Side-chain swaps in a minibinder against a possible Fe-S protein

The target was a possible Fe-S protein from Actinomycetes.

Target sequence: MPPSMKSRTVVARVDELPPGSMTVVPVGKFGVGVYNIDGTYSAIANYCPHRGGPMCVGQLTGETTAGAAPYSQVFSRQNEFIKCPWHGWEFELASGQAAAANVRVRTYEVVVEDGDVILLGA

Starting binder sequence: GRREELDRKFDELKPIYEKKIAKAKDEELAASINQLFEQAEFSIEEGNDDDIIEHVLEIMLKLLEENR

Predicted structure:
Amino acid sequence: MPPSMKSRTVVARVDELPPGSMTVVPVGKFGVGVYNIDGTYSAIANYCPHRGGPMCVGQLTGETTAGAAPYSQVFSRQNEFIKCPWHGWEFELASGQAAAANVRVRTYEVVVEDGDVILLGA
Amino acid sequence: GRREELDRKFDELKPIYEKKIAKAKDEELAASINQLFEQAEFSIEEGNDDDIIEHVLEIMLKLLEENR
Repeated sequence: MPPSMKSRTVVARVDELPPGSMTVVPVGKFGVGVYNIDGTYSAIANYCPHRGGPMCVGQLTGETTAGAAPYSQVFSRQNEFIKCPWHGWEFELASGQAAAANVRVRTYEVVVEDGDVILLGA
Repeated sequence: GRREELDRKFDELKPIYEKKIAKAKDEELAASINQLFEQAEFSIEEGNDDDIIEHVLEIMLKLLEENR
């Protein structure tokens, strides 16, 4: 089997993973978190690159950016980030990009085939 | 530089990990070894900060030592 062939793992039926839900797929030791956020599927390694924490047991959150006024802040994009429970590192679900560091965690492609949600390349 | 040294360390560990995966009797252990190897490879390819790459390489070495 060529090393570049992507594996396929059936995660769930579509109606078993409704918007606003997630599941950790038990591939490998750490797993992969598969999320349905407002009808968009995202899949991200359940391994925080900071120190190896189980980031997908953490809470969904958003981001804080500078506001228009001096010393003000704006919170937005709730549910677009996952916060690792160990040291609070936050990663964008869609890209794996850390919010506050030049670090990316691996993400995976998810497709829907015949009503099955399928995780690719894990 | 530091990044070149980390790249060299990964290149040295790669064949050891591949051999360990091929010889592993325990499917759970083999999957864990493979998953950690893939995380290290990804971090290097993405150009993650050197501290992050160094840490995952340290975990790889520790896993090899614990599962000789």

All structures and binding outcomes described here were computed, and none was measured.

Given Ser32→Glu in helix 2 of the binder, the model expected improved binding. The starting binder had no reliable placement on the target, whereas this design settled with Glu32 against the target's loop residues Gly28 and Lys29. A negative charge plausibly suited the neighbourhood of the lysine. This design became the running best.

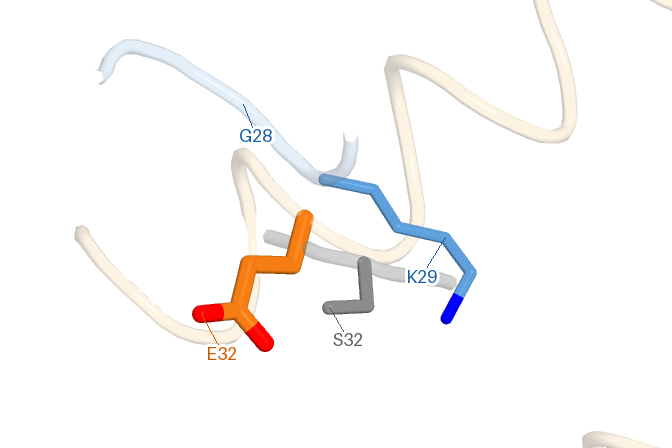
Ser32→Glu beside target Gly28 and Lys29, with the old side chain in gray, the new one in orange and target residues in blue. The close-ups each come from a single predicted structure, whose polar contacts are dashed; the description keeps to bonds found in a majority of the models.

The Glu32→Gln variant showed reduced predicted binding. With the contacts to target Gly28 and Lys29 entrusted to an amide, the binder's placement became uncertain. Glutamine is about the size of glutamate but neutral, which suggested that charge mattered. Glu32 stayed.

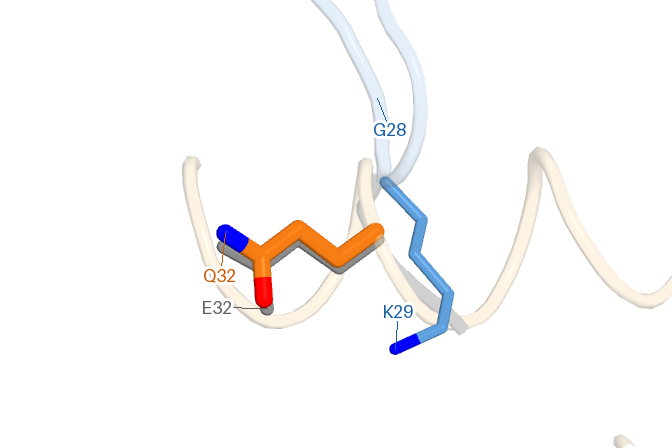
Glu32→Gln beside target Gly28 and Lys29.

Grafting Phe42→Asp onto helix 2 of the running best greatly loosened its modelled grip. The phenylalanine had lain against target Arg104, Val105 and Arg106, and without it no dependable complex emerged. An acid might seem a natural partner for arginines, but it apparently could not replace the broad surface of the ring. The swap was dropped.

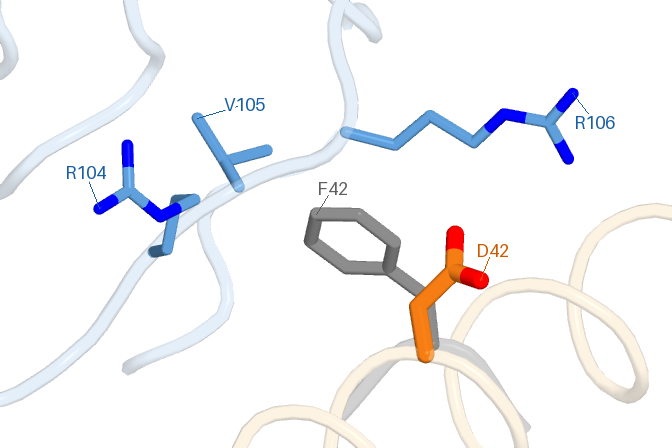
Phe42→Asp laid onto the earlier design's pose, with target Arg104, Val105 and Arg106.

The computed effect of Ile52→Lys, in helix 3, was strongly negative. Isoleucine had nestled among target Pro49, His50, Trp89 and Val103, while the lysine design could not be placed with confidence. Burying a long, charged side chain in this largely nonpolar patch was probably costly.

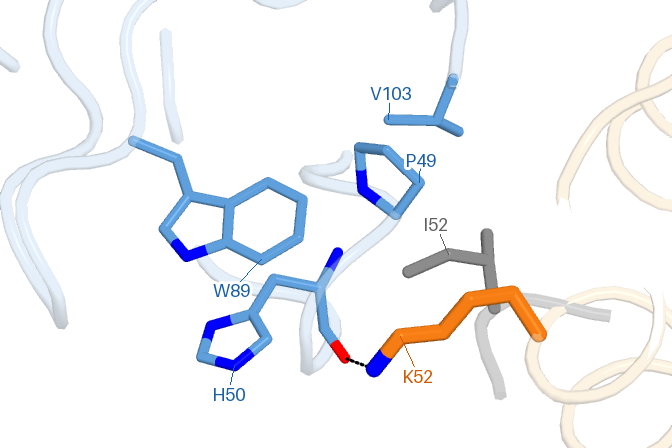
Ile52→Lys among target Pro49, His50, Trp89 and Val103.

Edited instead by Ile52→Ala, the running best was predicted to bind less strongly. The pose again became uncertain, although the penalty was smaller than with lysine. A methyl group presumably gave up much of the isoleucine's packing and offered nothing in return. Neither swap was carried forward.

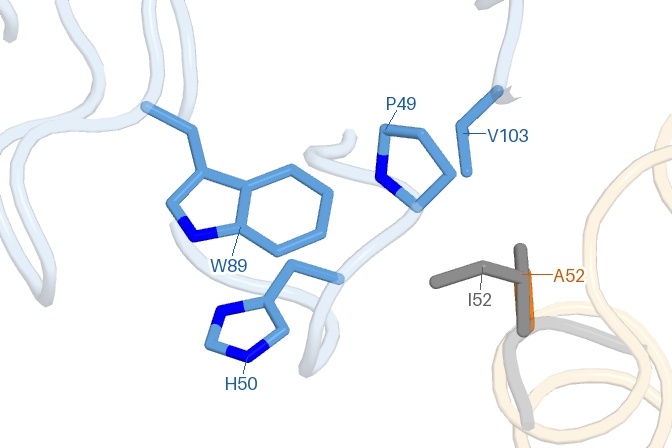
Ile52→Ala among target Pro49, His50, Trp89 and Val103.

Given Ala31→Tyr in helix 2, the model expected diminished binding. Alanine had only grazed target Gly28 and Lys29, and the tyrosine design had no well-defined binding mode. The large ring may have crowded that loop, though no reliable contacts were available to confirm this. Ala31 was retained.

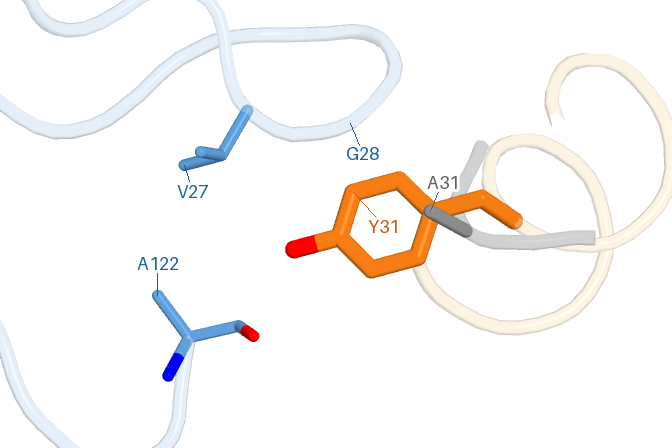
Ala31→Tyr with target Val27, Gly28 and Ala122.

The His55→Ser variant, altered in helix 3, showed essentially unchanged predicted binding. Histidine had rested on target Arg51, whereas serine hydrogen-bonded to the backbone of target His50. Binder Leu63 also reached target Lys29. The gains seemed to balance the loss, and the running best kept His55.

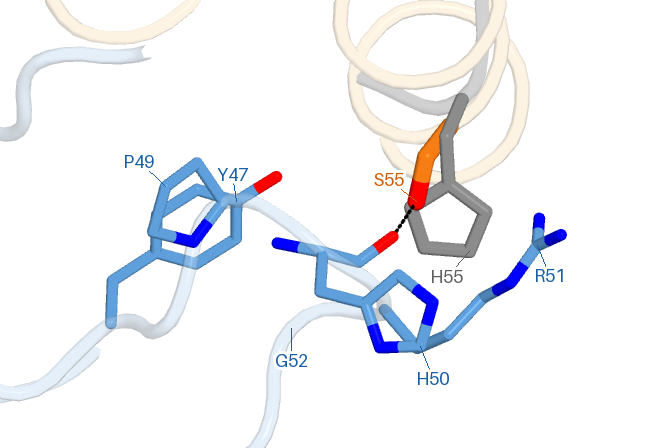
His55→Ser with target Tyr47, Pro49, His50, Arg51 and Gly52.

Grafting Val56→Tyr onto helix 3 left the modelled grip about the same. Valine had just brushed target Tyr47, while tyrosine packed against both Tyr47 and Pro49. Binder Leu36 also met Tyr47, and the backbone of binder Gly47 hydrogen-bonded to target Asn102, but binder Glu32 lost touch with target Gly28. The added contacts brought no clear net benefit, so the swap was set aside.

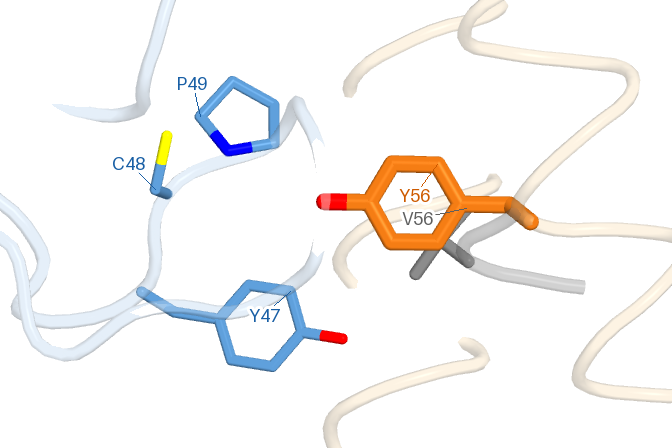
Val56→Tyr with target Tyr47, Cys48 and Pro49.

The predicted effect of Asn48→Glu, in the binder loop between helices 2 and 3, was strongly negative. Asparagine had touched target Val103 and hydrogen-bonded to the backbone of target Arg104. The glutamate design found no convincing pose, perhaps because its longer side chain, unable to donate a hydrogen bond, could not reproduce that fit. Asn48 stayed.

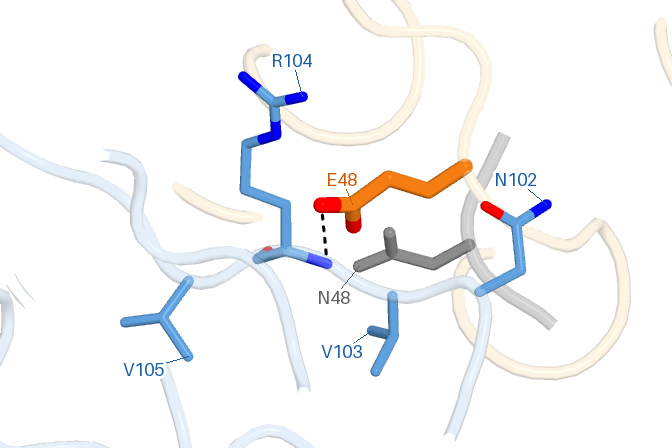
Asn48→Glu with target Asn102, Val103, Arg104 and Val105.

Edited by Ile52→Ser, the binder was expected to bind more strongly. Serine gave up the isoleucine's contacts with target His50, Trp89 and Val103, but stayed against Pro49 and hydrogen-bonded to its backbone. Elsewhere, binder Gln35 gained a hydrogen bond to target Tyr108, binder Glu38 met target Arg106, and the backbone of binder Gly47 bonded to target Asn102. Since alanine had fared worse here, the hydroxyl was a likelier explanation than small size alone. This design became the running best.

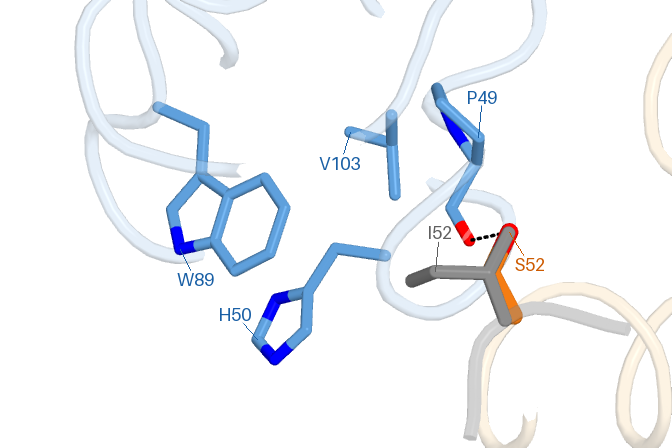
Ile52→Ser among target Pro49, His50, Trp89 and Val103.

Given Asn48→Val, the model expected greatly diminished binding and produced no trustworthy complex. Valine could in principle pack against target Val103, but its side chain could not make the asparagine's hydrogen bond to the Arg104 backbone. Together with the glutamate result, this pointed to a need for the short amide, which was retained.

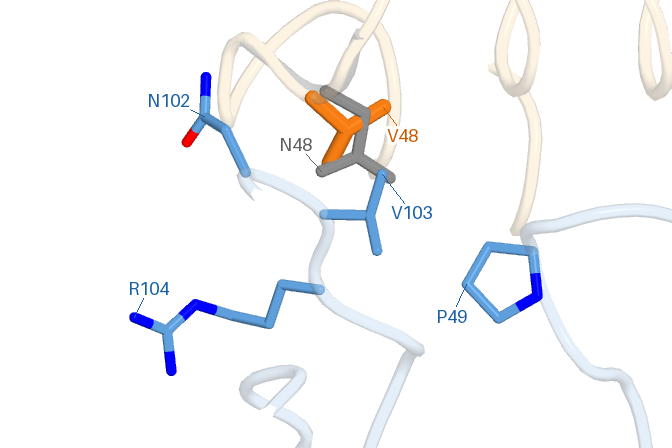
Asn48→Val laid onto the earlier design's pose, with target Pro49, Asn102, Val103 and Arg104.

The Val56→Asn variant showed sharply reduced predicted binding. In the running best, valine now sat against target Tyr47, and with asparagine the binder's position was unresolved. Tyrosine had been tolerated here, so the site seemed to need nonpolar surface more than a particular size. Val56 stayed.

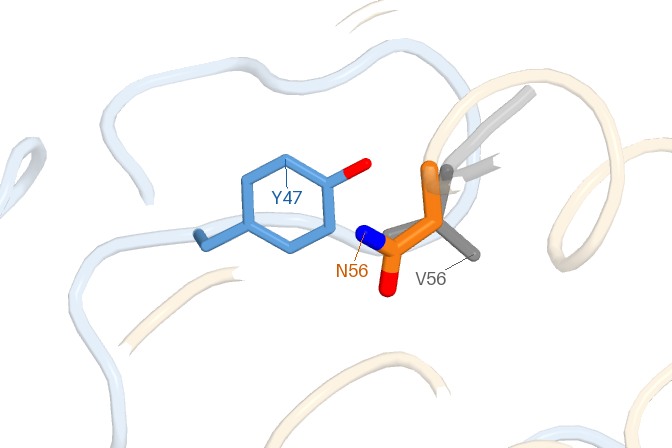
Val56→Asn beside target Tyr47.

Grafting Glu32→Asp onto the running best left its computed grip roughly unchanged. Aspartate kept the contacts with target Gly28 and Lys29 and added a hydrogen bond to the Lys29 backbone. Binder Leu63 also met that lysine, while binder Asp49 lost its packing against target Asn102 and Val103. Either acid appeared to serve, consistent with a role for charge, and Glu32 was kept.

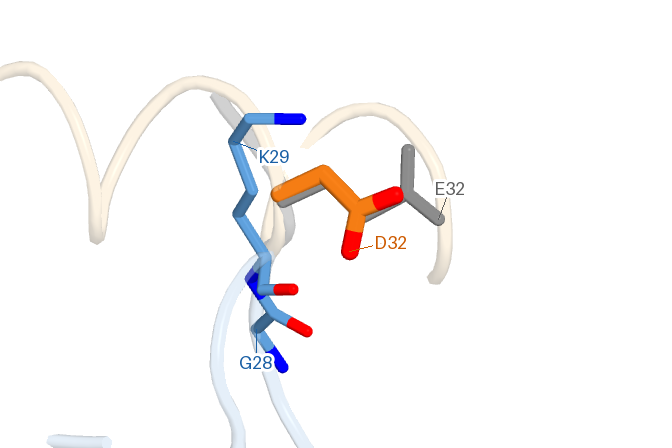
Glu32→Asp beside target Gly28 and Lys29.

The effect of Glu46→Ala, at the end of helix 2, on predicted binding was positive. Glutamate had leaned on target Arg104 and formed a salt bridge with it, whereas alanine scarcely reached it. The contacts did not explain the gain, although exposed salt bridges often contribute little and alanine favors a helix. The swap was carried forward.

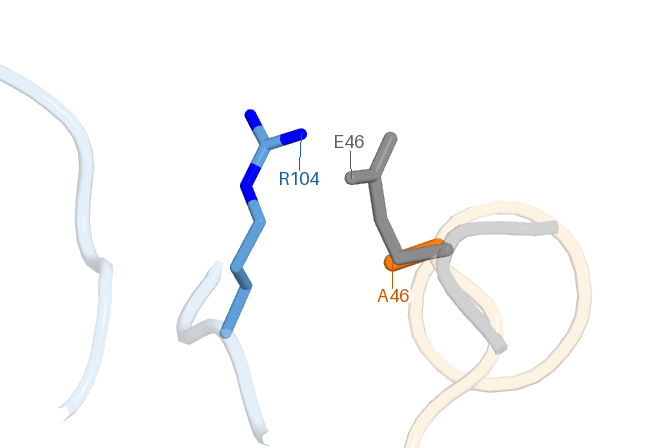
Glu46→Ala beside target Arg104.

Edited by Ile59→Asp in helix 3, the binder was predicted to bind more strongly. Isoleucine had touched target Lys29 and Tyr47. Aspartate kept only the tyrosine contact but added a hydrogen bond to it. Binder Leu36 shifted from Lys29 to Tyr47, binder Glu32 lost a salt bridge with Lys29, and binder Gln35 lost its bond to target Tyr108. Closer engagement of Tyr47 may have outweighed these losses. This design became the running best.

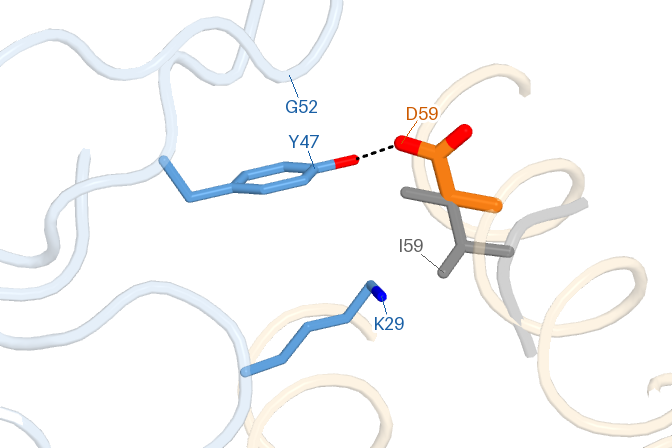
Ile59→Asp with target Lys29, Tyr47 and Gly52.

Given His55→Trp, the model expected diminished binding. In the running best, histidine both rested on target Arg51 and hydrogen-bonded to its backbone. Tryptophan covered target His50 and Arg51 but made no such bond. The tolerated serine had also bonded to this loop's backbone, so a polar link seemed worth more than bulk. His55 stayed.

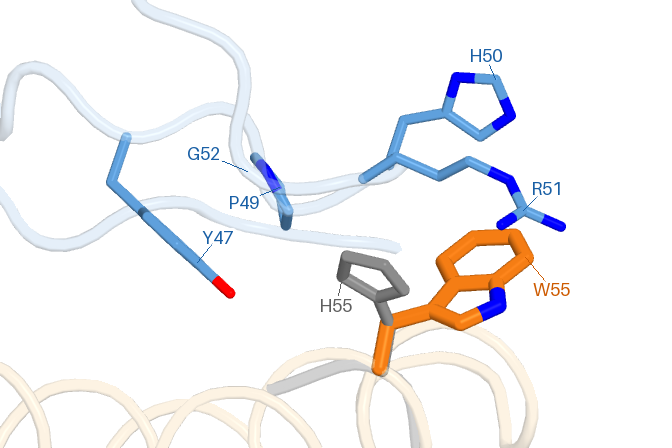
His55→Trp with target Tyr47, Pro49, His50, Arg51 and Gly52.

The Asp49→Ala variant, altered in the binder loop, showed about the same predicted binding. It lost the side-chain hydrogen bond to target Asn102 and the packing against Asn102 and Val103, while binder Leu63 gained contact with target Lys29. The backbone-to-backbone hydrogen bond with Asn102 survived, which may explain why the side chain was dispensable. The running best kept Asp49.

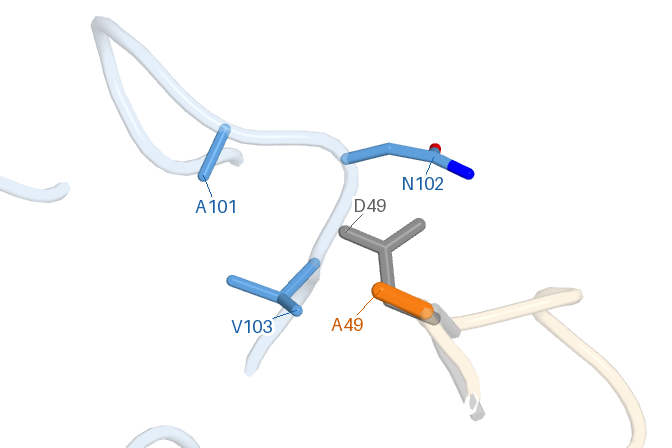
Asp49→Ala with target Ala101, Asn102 and Val103.

Grafting Gln35→Phe onto helix 2 improved the modelled grip. Glutamine had touched target Gly28 and Phe30 and hydrogen-bonded to the backbone of Lys29, Phe30 and Gly31. Phenylalanine instead lay against target Val27, Phe30, Gly31, Ala45 and Tyr47, a largely nonpolar surface that probably suited the ring better. Nearby, binder Glu28 reached target Gly28, and binder Glu32 gained contact with target Phe30 and a hydrogen bond to the Lys29 backbone. Binder Gln39 withdrew from target Phe30 and Tyr47. The swap joined the running best.

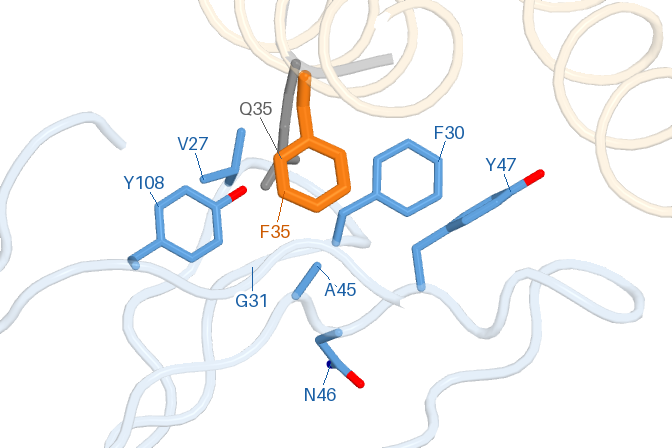
Gln35→Phe with target Val27, Phe30, Gly31, Ala45, Asn46, Tyr47 and Tyr108.

The computed effect of Glu32→Tyr on binding was negative. Tyrosine lay against target Lys29 and Phe30 but lacked the glutamate's Gly28 contact and its bond to the Lys29 backbone. Binder Glu28 and Leu36 parted from target Gly28 and Phe30, respectively. New contacts from binder Gln39, Asn48 and Ser52 to target Tyr47, Arg104 and Val103, in that order, apparently did not compensate. Once more a neutral residue trailed the acid, and Glu32 stayed.

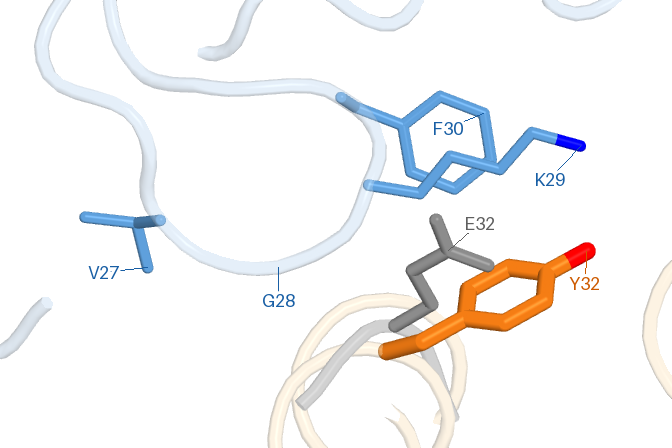
Glu32→Tyr with target Val27, Gly28, Lys29 and Phe30.

The best design overall combined Ser32→Glu, Gln35→Phe, Glu46→Ala, Ile52→Ser and Ile59→Asp. It was predicted to bind far better than the starting binder, and its interface was modelled with confidence.

Final binder sequence: GRREELDRKFDELKPIYEKKIAKAKDEELAAEINFLFEQAEFSIEAGNDDDSIEHVLEDMLKLLEENR

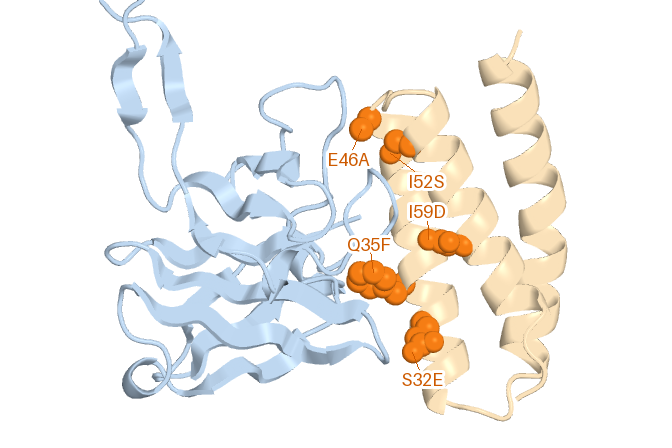
The whole final complex, with the target in pale blue, the binder in pale orange and the side chains that differ from the start as orange spheres.

Taken together, the predictions favored a binder with aromatic anchors on helix 2: Phe35 against the target surface around Val27, Phe30 and Tyr47, and Phe42 across target Arg104 to Arg106. They also favored an acid, either glutamate or aspartate, at binder position 32 near target Lys29, and nonpolar surface at position 56 against target Tyr47. Around these, the preferred side chains made well-placed hydrogen bonds. Binder Asn48, Ser52 and His55 reached the target backbone at Arg104, Pro49 and Arg51, respectively, and binder Asp59 bonded to target Tyr47. Alanine was preferred to glutamate at binder position 46 and tolerated at position 49.

The predictions argued against the neutral residues tried at binder position 32, a bulky ring such as tyrosine at 31 or tryptophan at 55, and alanine at 52. The heaviest predicted penalties came from placing lysine at 52, exchanging Phe42 or Val56 for a small polar residue, and replacing Asn48 with glutamate or valine.